Designing a minibinder against a bacterial DUF1653 domain-containing protein

Target sequence: MSDLITPGKYMHYKGNVYEVLGTAKHSETEEDLVLYFPAKTPGQLWVRPLAMFLEYIELNGEKTQRFKKIQ

Starting binder, 77 residues: SEEVEPVFELPEGTSIRARVTTKNPEPVREYLRRVREEAERYEGNLNLMIQIIVRRMLELRERFGAKVVLLLKLPKS

Predicted complex (target, then binder):
Amino acid sequence: MSDLITPGKYMHYKGNVYEVLGTAKHSETEEDLVLYFPAKTPGQLWVRPLAMFLEYIELNGEKTQRFKKIQ
Amino acid sequence: SEEVEPVFELPEGTSIRARVTTKNPEPVREYLRRVREEAERYEGNLNLMIQIIVRRMLELRERFGAKVVLLLKLPKS
Repeated sequence: MSDLITPGKYMHYKGNVYEVLGTAKHSETEEDLVLYFPAKTPGQLWVRPLAMFLEYIELNGEKTQRFKKIQ
Repeated sequence: SEEVEPVFELPEGTSIRARVTTKNPEPVREYLRRVREEAERYEGNLNLMIQIIVRRMLELRERFGAKVVLLLKLPKS
């Protein structure tokens, strides 16, 4: 499951760019997590469940990925 | 291969642990000592300490050809 995402740059559907460092496991829940940060603020670290990072959203009647890899 | 299992206990109940599988455990231990020293320079900035440790642990893959599994205990919100 963690191989569903690879390190690199991703674009949020609203246009902001993020960099994914990789994945980790939550030690208490065993949930897979994505480790990433906004490209504009590389000193930050954000964490989101892998399932939520990979989810699709509906935009103008079409499903699109919340985050799309661009690099 | 041997396993190196670093543990970084940080403020606010935060813990960053890994299982690092490597053929070169002593260079990995030395690298991790330097990571600890680097992170300690930013005591008081928990988010930055976490980012430094996580980035350096993931870099073990490229630097040493290691297999790295990270385990995180996050601050309670």

The site on the target comprises strand residues L21 to H26, E30, L33, L35, F37 and V47, together with loop residues S27, E28 and P42 to L45. All structures and binding outcomes here are computer predictions, with nothing measured in the laboratory. Mutations always refer to the binder, and each candidate is built from the running best and compared with it. At first that is the starting binder, which the model cannot place reliably on the target.

Q: What happens to binding in the R55L/K73M candidate?

A: It likely goes down. Two positive side chains, in helix 2 and strand 4, become hydrophobic. Neither design docks convincingly, so there are no contacts to explain the drop. Both mutations are discarded.

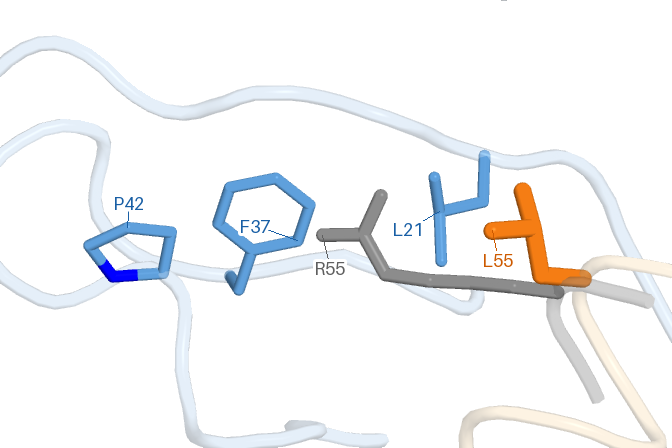
R55L near target L21, F37 and P42, with the old side chain gray, the new one orange and target residues blue. These views use one predicted model apiece and draw its polar contacts as dashes; the description keeps to bonds found in a majority of the models.

Q: Is the L48K candidate expected to bind less well than the running best?

A: No, comparable binding is expected. Putting a charge in place of this helix 2 leucine leaves the binder's placement just as uncertain, and L48 stays.

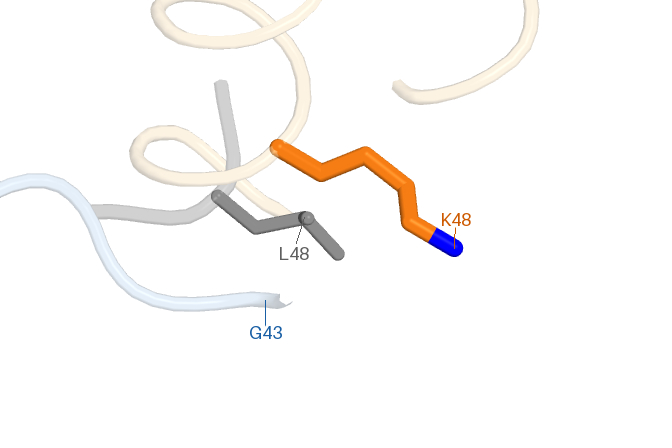
L48K near target G43.

Q: Does L71S favour binding or disfavour it?

A: Neither, the prediction suggests. The small serine in strand 4 grazes target K25, presumably offering too little surface to matter. The starting binder remains the running best.

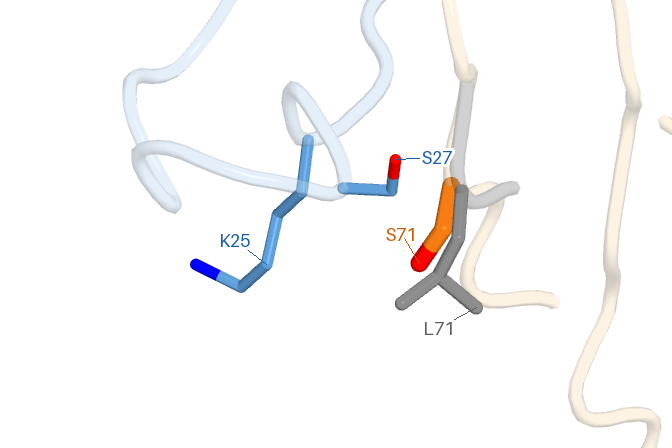
L71S with target K25 and S27.

Q: May I ask whether Q51V/L70V/L72Y is bad news for binding?

A: Yes, weaker binding is predicted. Helix 2 loses a polar side chain, while strand 4 gets one smaller residue and one larger. No dependable interface emerges to show which matters, and none is kept.

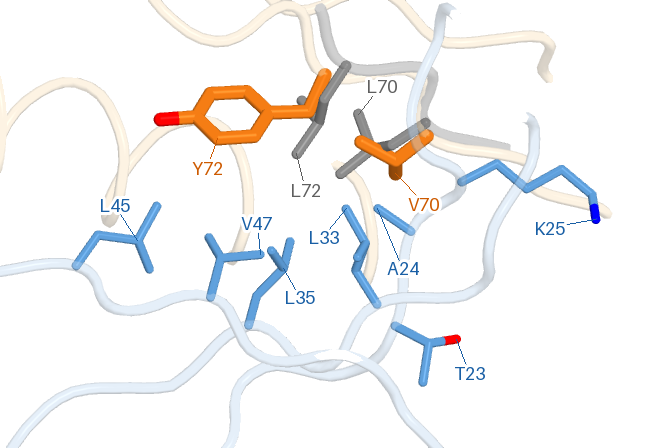
L72Y and L70V with target T23, A24, K25, L33, L35, L45 and V47.

Q: With Q51L/L70R/L72H, does the binder become less sticky toward the target?

A: Yes, it is predicted to be less sticky. This time the two strand 4 leucines become charged or polar. Losing hydrophobic surface could be the cost, but the docking is too uncertain to tell, and the candidate is dropped.

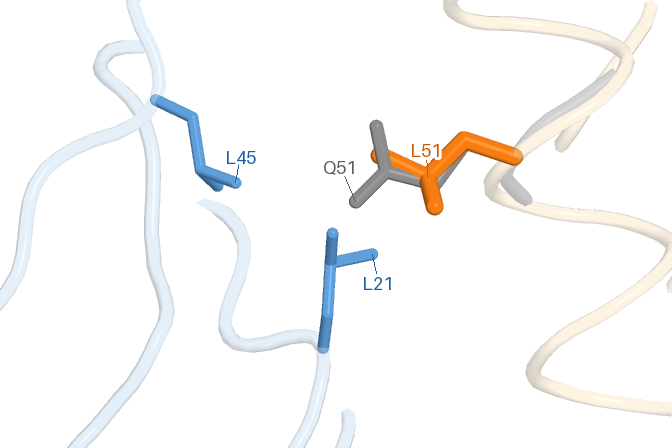
Q51L near target L21 and L45, with the old binder laid onto the new pose.

Q: What happens to binding with V54A/L74F?

A: It likely stays put. A smaller side chain in helix 2 and an aromatic one in the loop after strand 4 still give no settled position on the target. Neither is carried forward.

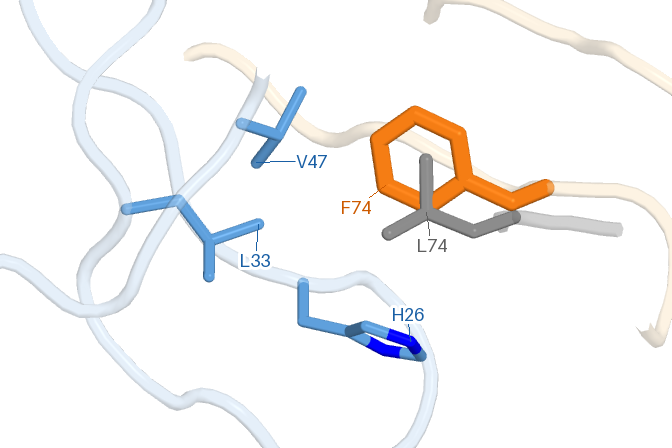
L74F with target H26, L33 and V47.

Q: Is weaker binding expected from L71F?

A: No, much better binding is expected. The binder now takes up a defined position, with F71 of strand 4 resting against target K25. A broad aromatic ring suits a lysine, since it can cover the hydrocarbon stem and may also attract the charged tip. That plausibly explains why phenylalanine does what leucine and serine do not. This candidate becomes the running best.

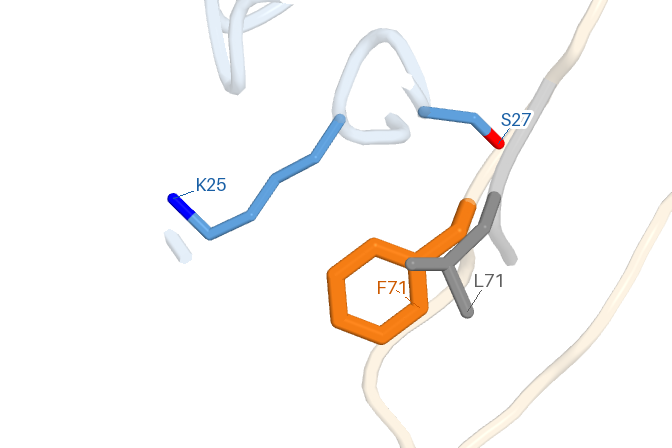
L71F with target K25 and S27.

Q: Does I16L/N47Y favour binding or disfavour it?

A: It favours it, according to the model. In helix 2, N47 touches target L45, whereas the larger Y47 lies against both Q44 and L45. Binder V54 also gains contact with target L35, and the backbone of binder K73 forms a hydrogen bond to target S27. Position 16, in strand 3, makes no lasting contact either way, so the tyrosine is the likelier contributor, though it is not tested alone. Both mutations join the running best.

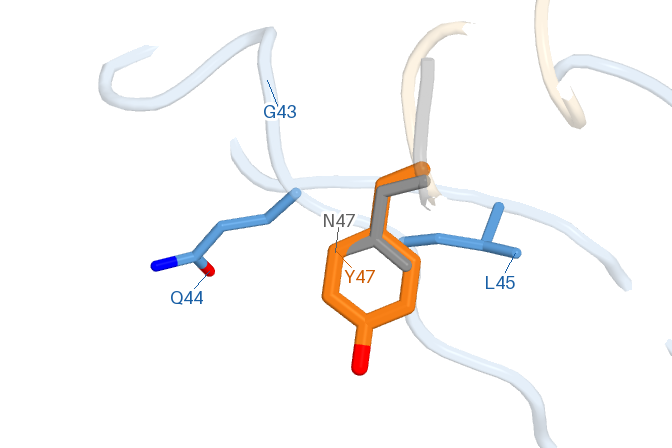
N47Y with target G43, Q44 and L45.

Q: Is Y47W bad news for binding?

A: Yes, predicted binding falls. Tryptophan meets the same target residues as tyrosine, Q44 and L45, so the contacts do not account for the loss. Its extra bulk may simply fit less comfortably beside this loop. Y47 stays.

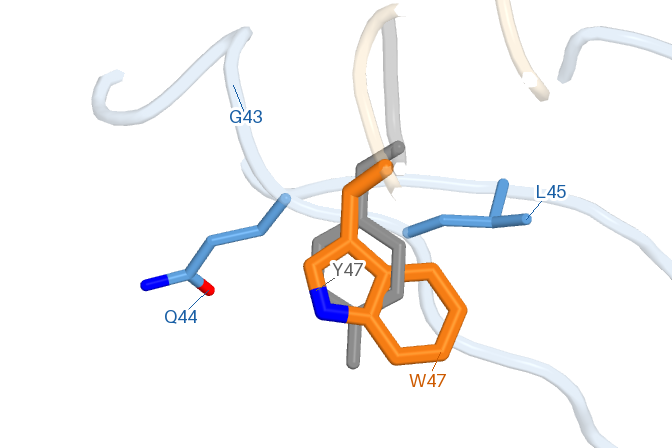
Y47W with target G43, Q44 and L45.

Q: Does N45D/Q51M/L72P make the binder less sticky?

A: Yes, far less sticky in the prediction. The model can no longer place the binder. In the running best, loop residue N45 only brushes target G43, but Q51 in helix 2 lies against target L21 and F37 and hydrogen-bonds to the backbone of target P42 and Q44. L72 in strand 4 pairs its backbone with target K25 and S27, as neighbouring strands do in a sheet.

Methionine cannot reproduce the glutamine's hydrogen bonds, and proline lacks the backbone NH used in strand pairing. Either could be damaging, and all three mutations are discarded.

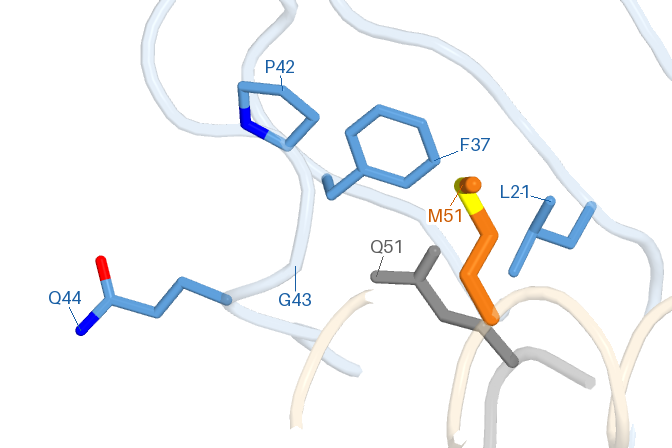
Q51M with target L21, F37, P42, G43 and Q44.

Q: What happens to binding in the N45H/I50V candidate?

A: It likely stays about the same. H45 gives up the asparagine's faint contact with target G43, while V50 in helix 2 still meets target L45, as isoleucine does. A slightly smaller hydrophobic side chain seems adequate there. The running best is unchanged.

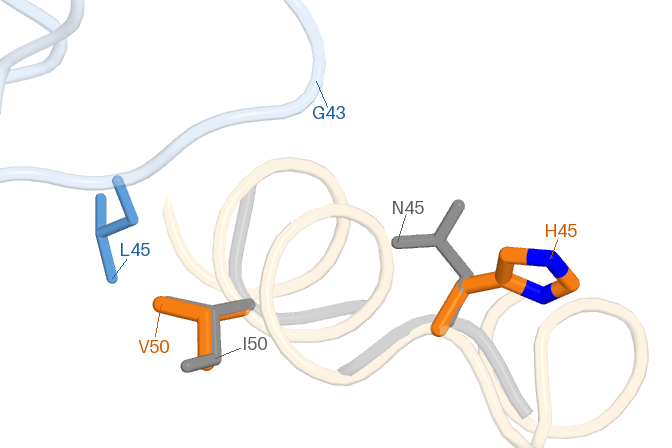
I50V and N45H with target G43 and L45.

Q: Is Q51T/F71D/L72K expected to bind less well than the running best?

A: Yes, much weaker binding is predicted. The binder again loses its defined position. Aspartate removes the ring that covers target K25, and its opposite charge does not rescue the candidate. Threonine is probably too short to replace Q51's contacts, and lysine puts a charge on the strand that pairs with the target. The three effects cannot be separated, and none of the mutations is kept.

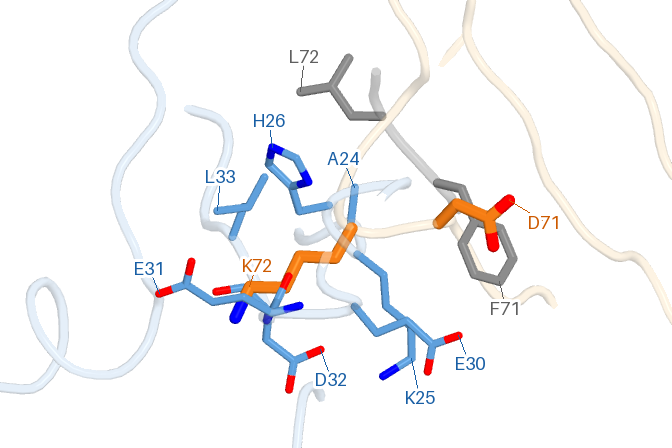
L72K and F71D with target A24, K25, H26, E30 and L33, the variant laid onto the earlier design's pose.

Q: Does L48F/F71I favour binding or disfavour it?

A: The prediction is that it disfavours it. F48 in helix 2 sits more fully against target P42 and G43 than the leucine does. However, I71 touches target S27 instead of K25, and binder K73 loses its backbone hydrogen bond to S27. The result fits a preference for an aromatic ring at 71, although L48F may contribute too. The candidate is set aside.

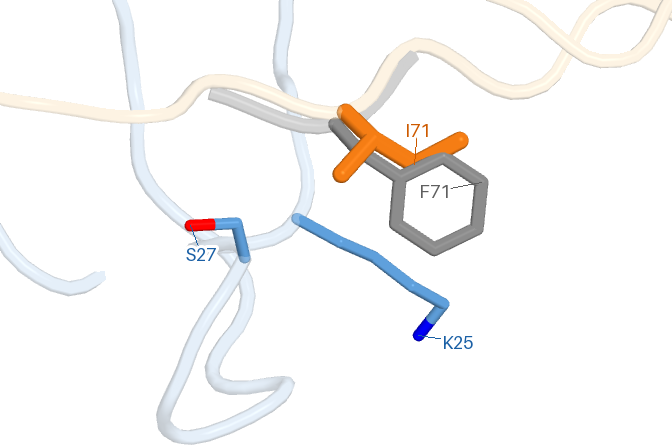
F71I with target K25 and S27.

Q: May I ask whether R55Q/K76W is bad news for binding?

A: Yes, a large loss is predicted. R55 in helix 2 lies against target L21, and K76 in the terminal loop forms a salt bridge with target E28. Neither replacement keeps a stable contact. Binder Q51 also trades its hydrogen bonds to the backbone of target P42 and Q44 for one to G43, and the bond from binder K73 to target S27 disappears. Both mutations are rejected.

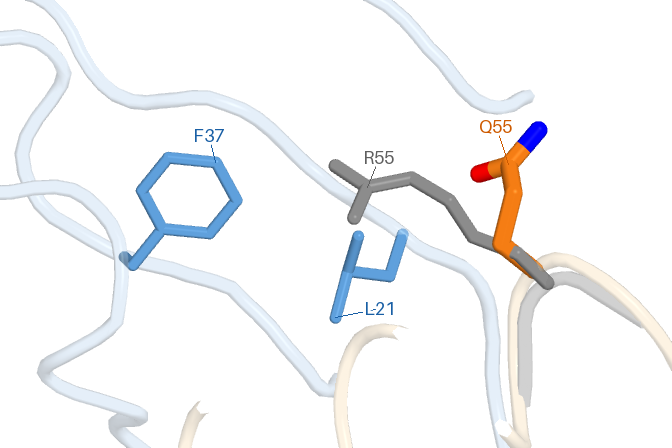
R55Q with target L21 and F37.

Q: With R55V, does the binder become less sticky?

A: Yes, it is expected to be far less sticky. Valine only just reaches target L21, and binder Q51 loses its hydrogen bond to the backbone of target Q44. This single mutation shows that R55 matters in this arrangement. Its long stem, its charge or both may be responsible, since the shorter, neutral glutamine and leucine also appear in candidates that fare worse. R55 stays.

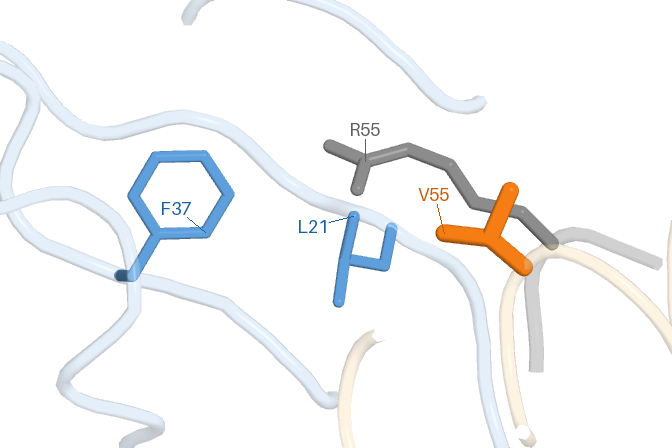
R55V with target L21 and F37.

Q: What happens to binding with V54Q/K73I/L74F?

A: It likely stays put, although the binder settles differently. Position 54 moves from target L35 to L21, I73 touches target S27 in place of the earlier hydrogen bond, and F74 finds new contacts with target H26 and V47. In helix 2, L46 gains target L45, Y47 leaves it for target L21 and F37, and Q51 loses target F37 and the bond to P42. Gains and losses apparently cancel, and the running best stands.

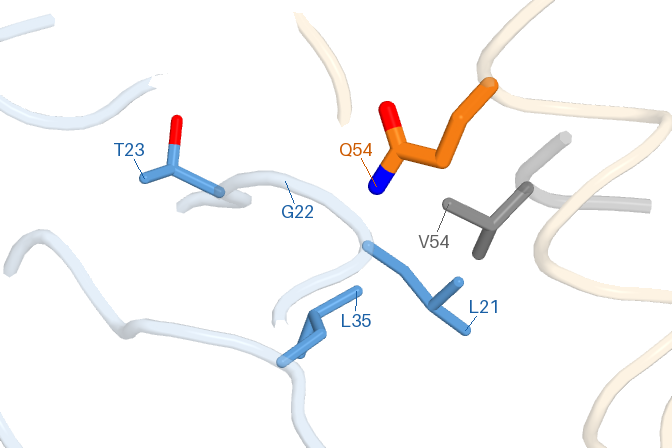
V54Q with target L21, G22, T23 and L35.

Q: Is the L58K candidate expected to bind less well?

A: No, better binding is predicted. L58 in helix 2 only skims target L21 and G22, and the lysine makes no lasting contact, so the benefit seems indirect. The binder repositions, bringing its L46 against target F37 and L45 and moving its Y47 off target L45 and onto E19. Binder Q51 gives up target F37 and the hydrogen bond to P42, so neither appears essential. Why lysine prompts this movement is unclear. L58K joins the running best.

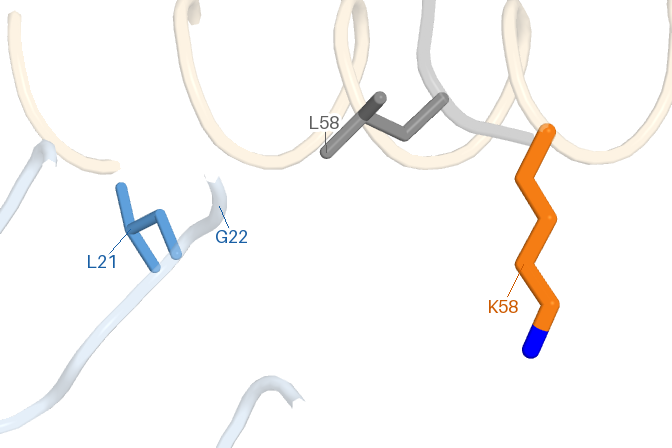
L58K near target L21 and G22.

Q: Does T14I/Y42E/Y47T favour binding or disfavour it?

A: It favours it, the model predicts. In the repositioned binder, Y47 lies against target E19, L21, F37 and P42. T47 keeps L21 and F37, adds target G43 and L45, and hydrogen-bonds to the G43 backbone. A compact polar residue may nestle closer to this loop than a ring can. Binder L72 exchanges target L45 for L35, and binder L46 loses target F37.

I14 in strand 3 makes a marginal contact with target L45, while position 42 in helix 1 stays clear of the target. T47 is the most visible explanation, but it is not isolated. All three mutations are kept.

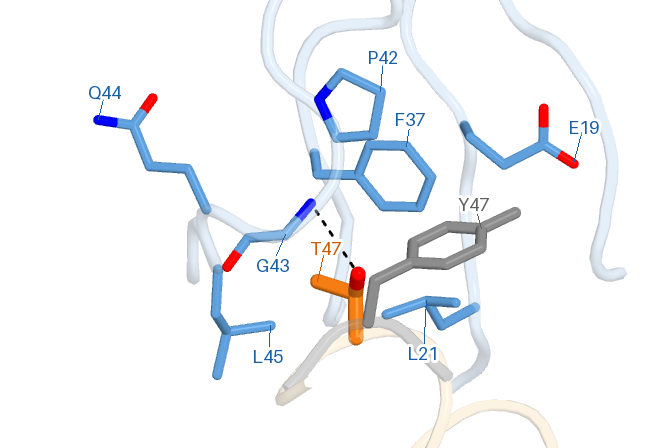
Y47T with target E19, L21, F37, P42, G43, Q44 and L45.

The best design overall carries T14I/I16L/Y42E/N47T/L58K/L71F. It has a confidently modelled interface and is predicted to bind far better than the starting binder.

Final sequence: SEEVEPVFELPEGISLRARVTTKNPEPVREYLRRVREEAEREEGNLTLMIQIIVRRMKELRERFGAKVVLFLKLPKS

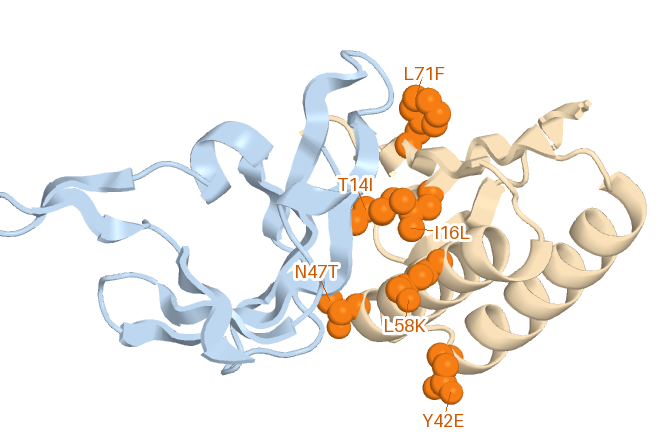
The final complex, with the target pale blue, the binder pale orange and side chains that differ from the start as orange spheres.

For this target, the predictions favour a binder that pairs a strand with the stretch from A24 to S27. Binder L70 and L72 supply the backbone hydrogen bonds to target K25 and S27, while their hydrophobic side chains meet target A24, and L35 and V47, respectively. Between them, position 71 does best with an aromatic ring. F71 gives the clearest single gain and ends up against target K25, S27 and E30, with binder V69 also covering K25.

The predictions also favour a helix across the hydrophobic patch of target L21, F37 and L45. Binder L46 and I50 provide nonpolar surface, Q51 rests on target L21, and a small polar T47 contacts the patch while bonding to the target's G43 backbone. Lysine is preferred to leucine at binder position 58. R55 is worth retaining, given the cost of replacing it earlier, although it is not among the final design's main contacts.

The changes to avoid are tryptophan at binder position 47 and valine at 55. More tentatively, since these come from combined mutations, the predictions argue against giving up the ring at 71, putting proline or a charge in the pairing strand at 70 to 72, or replacing Q51 and L72 together.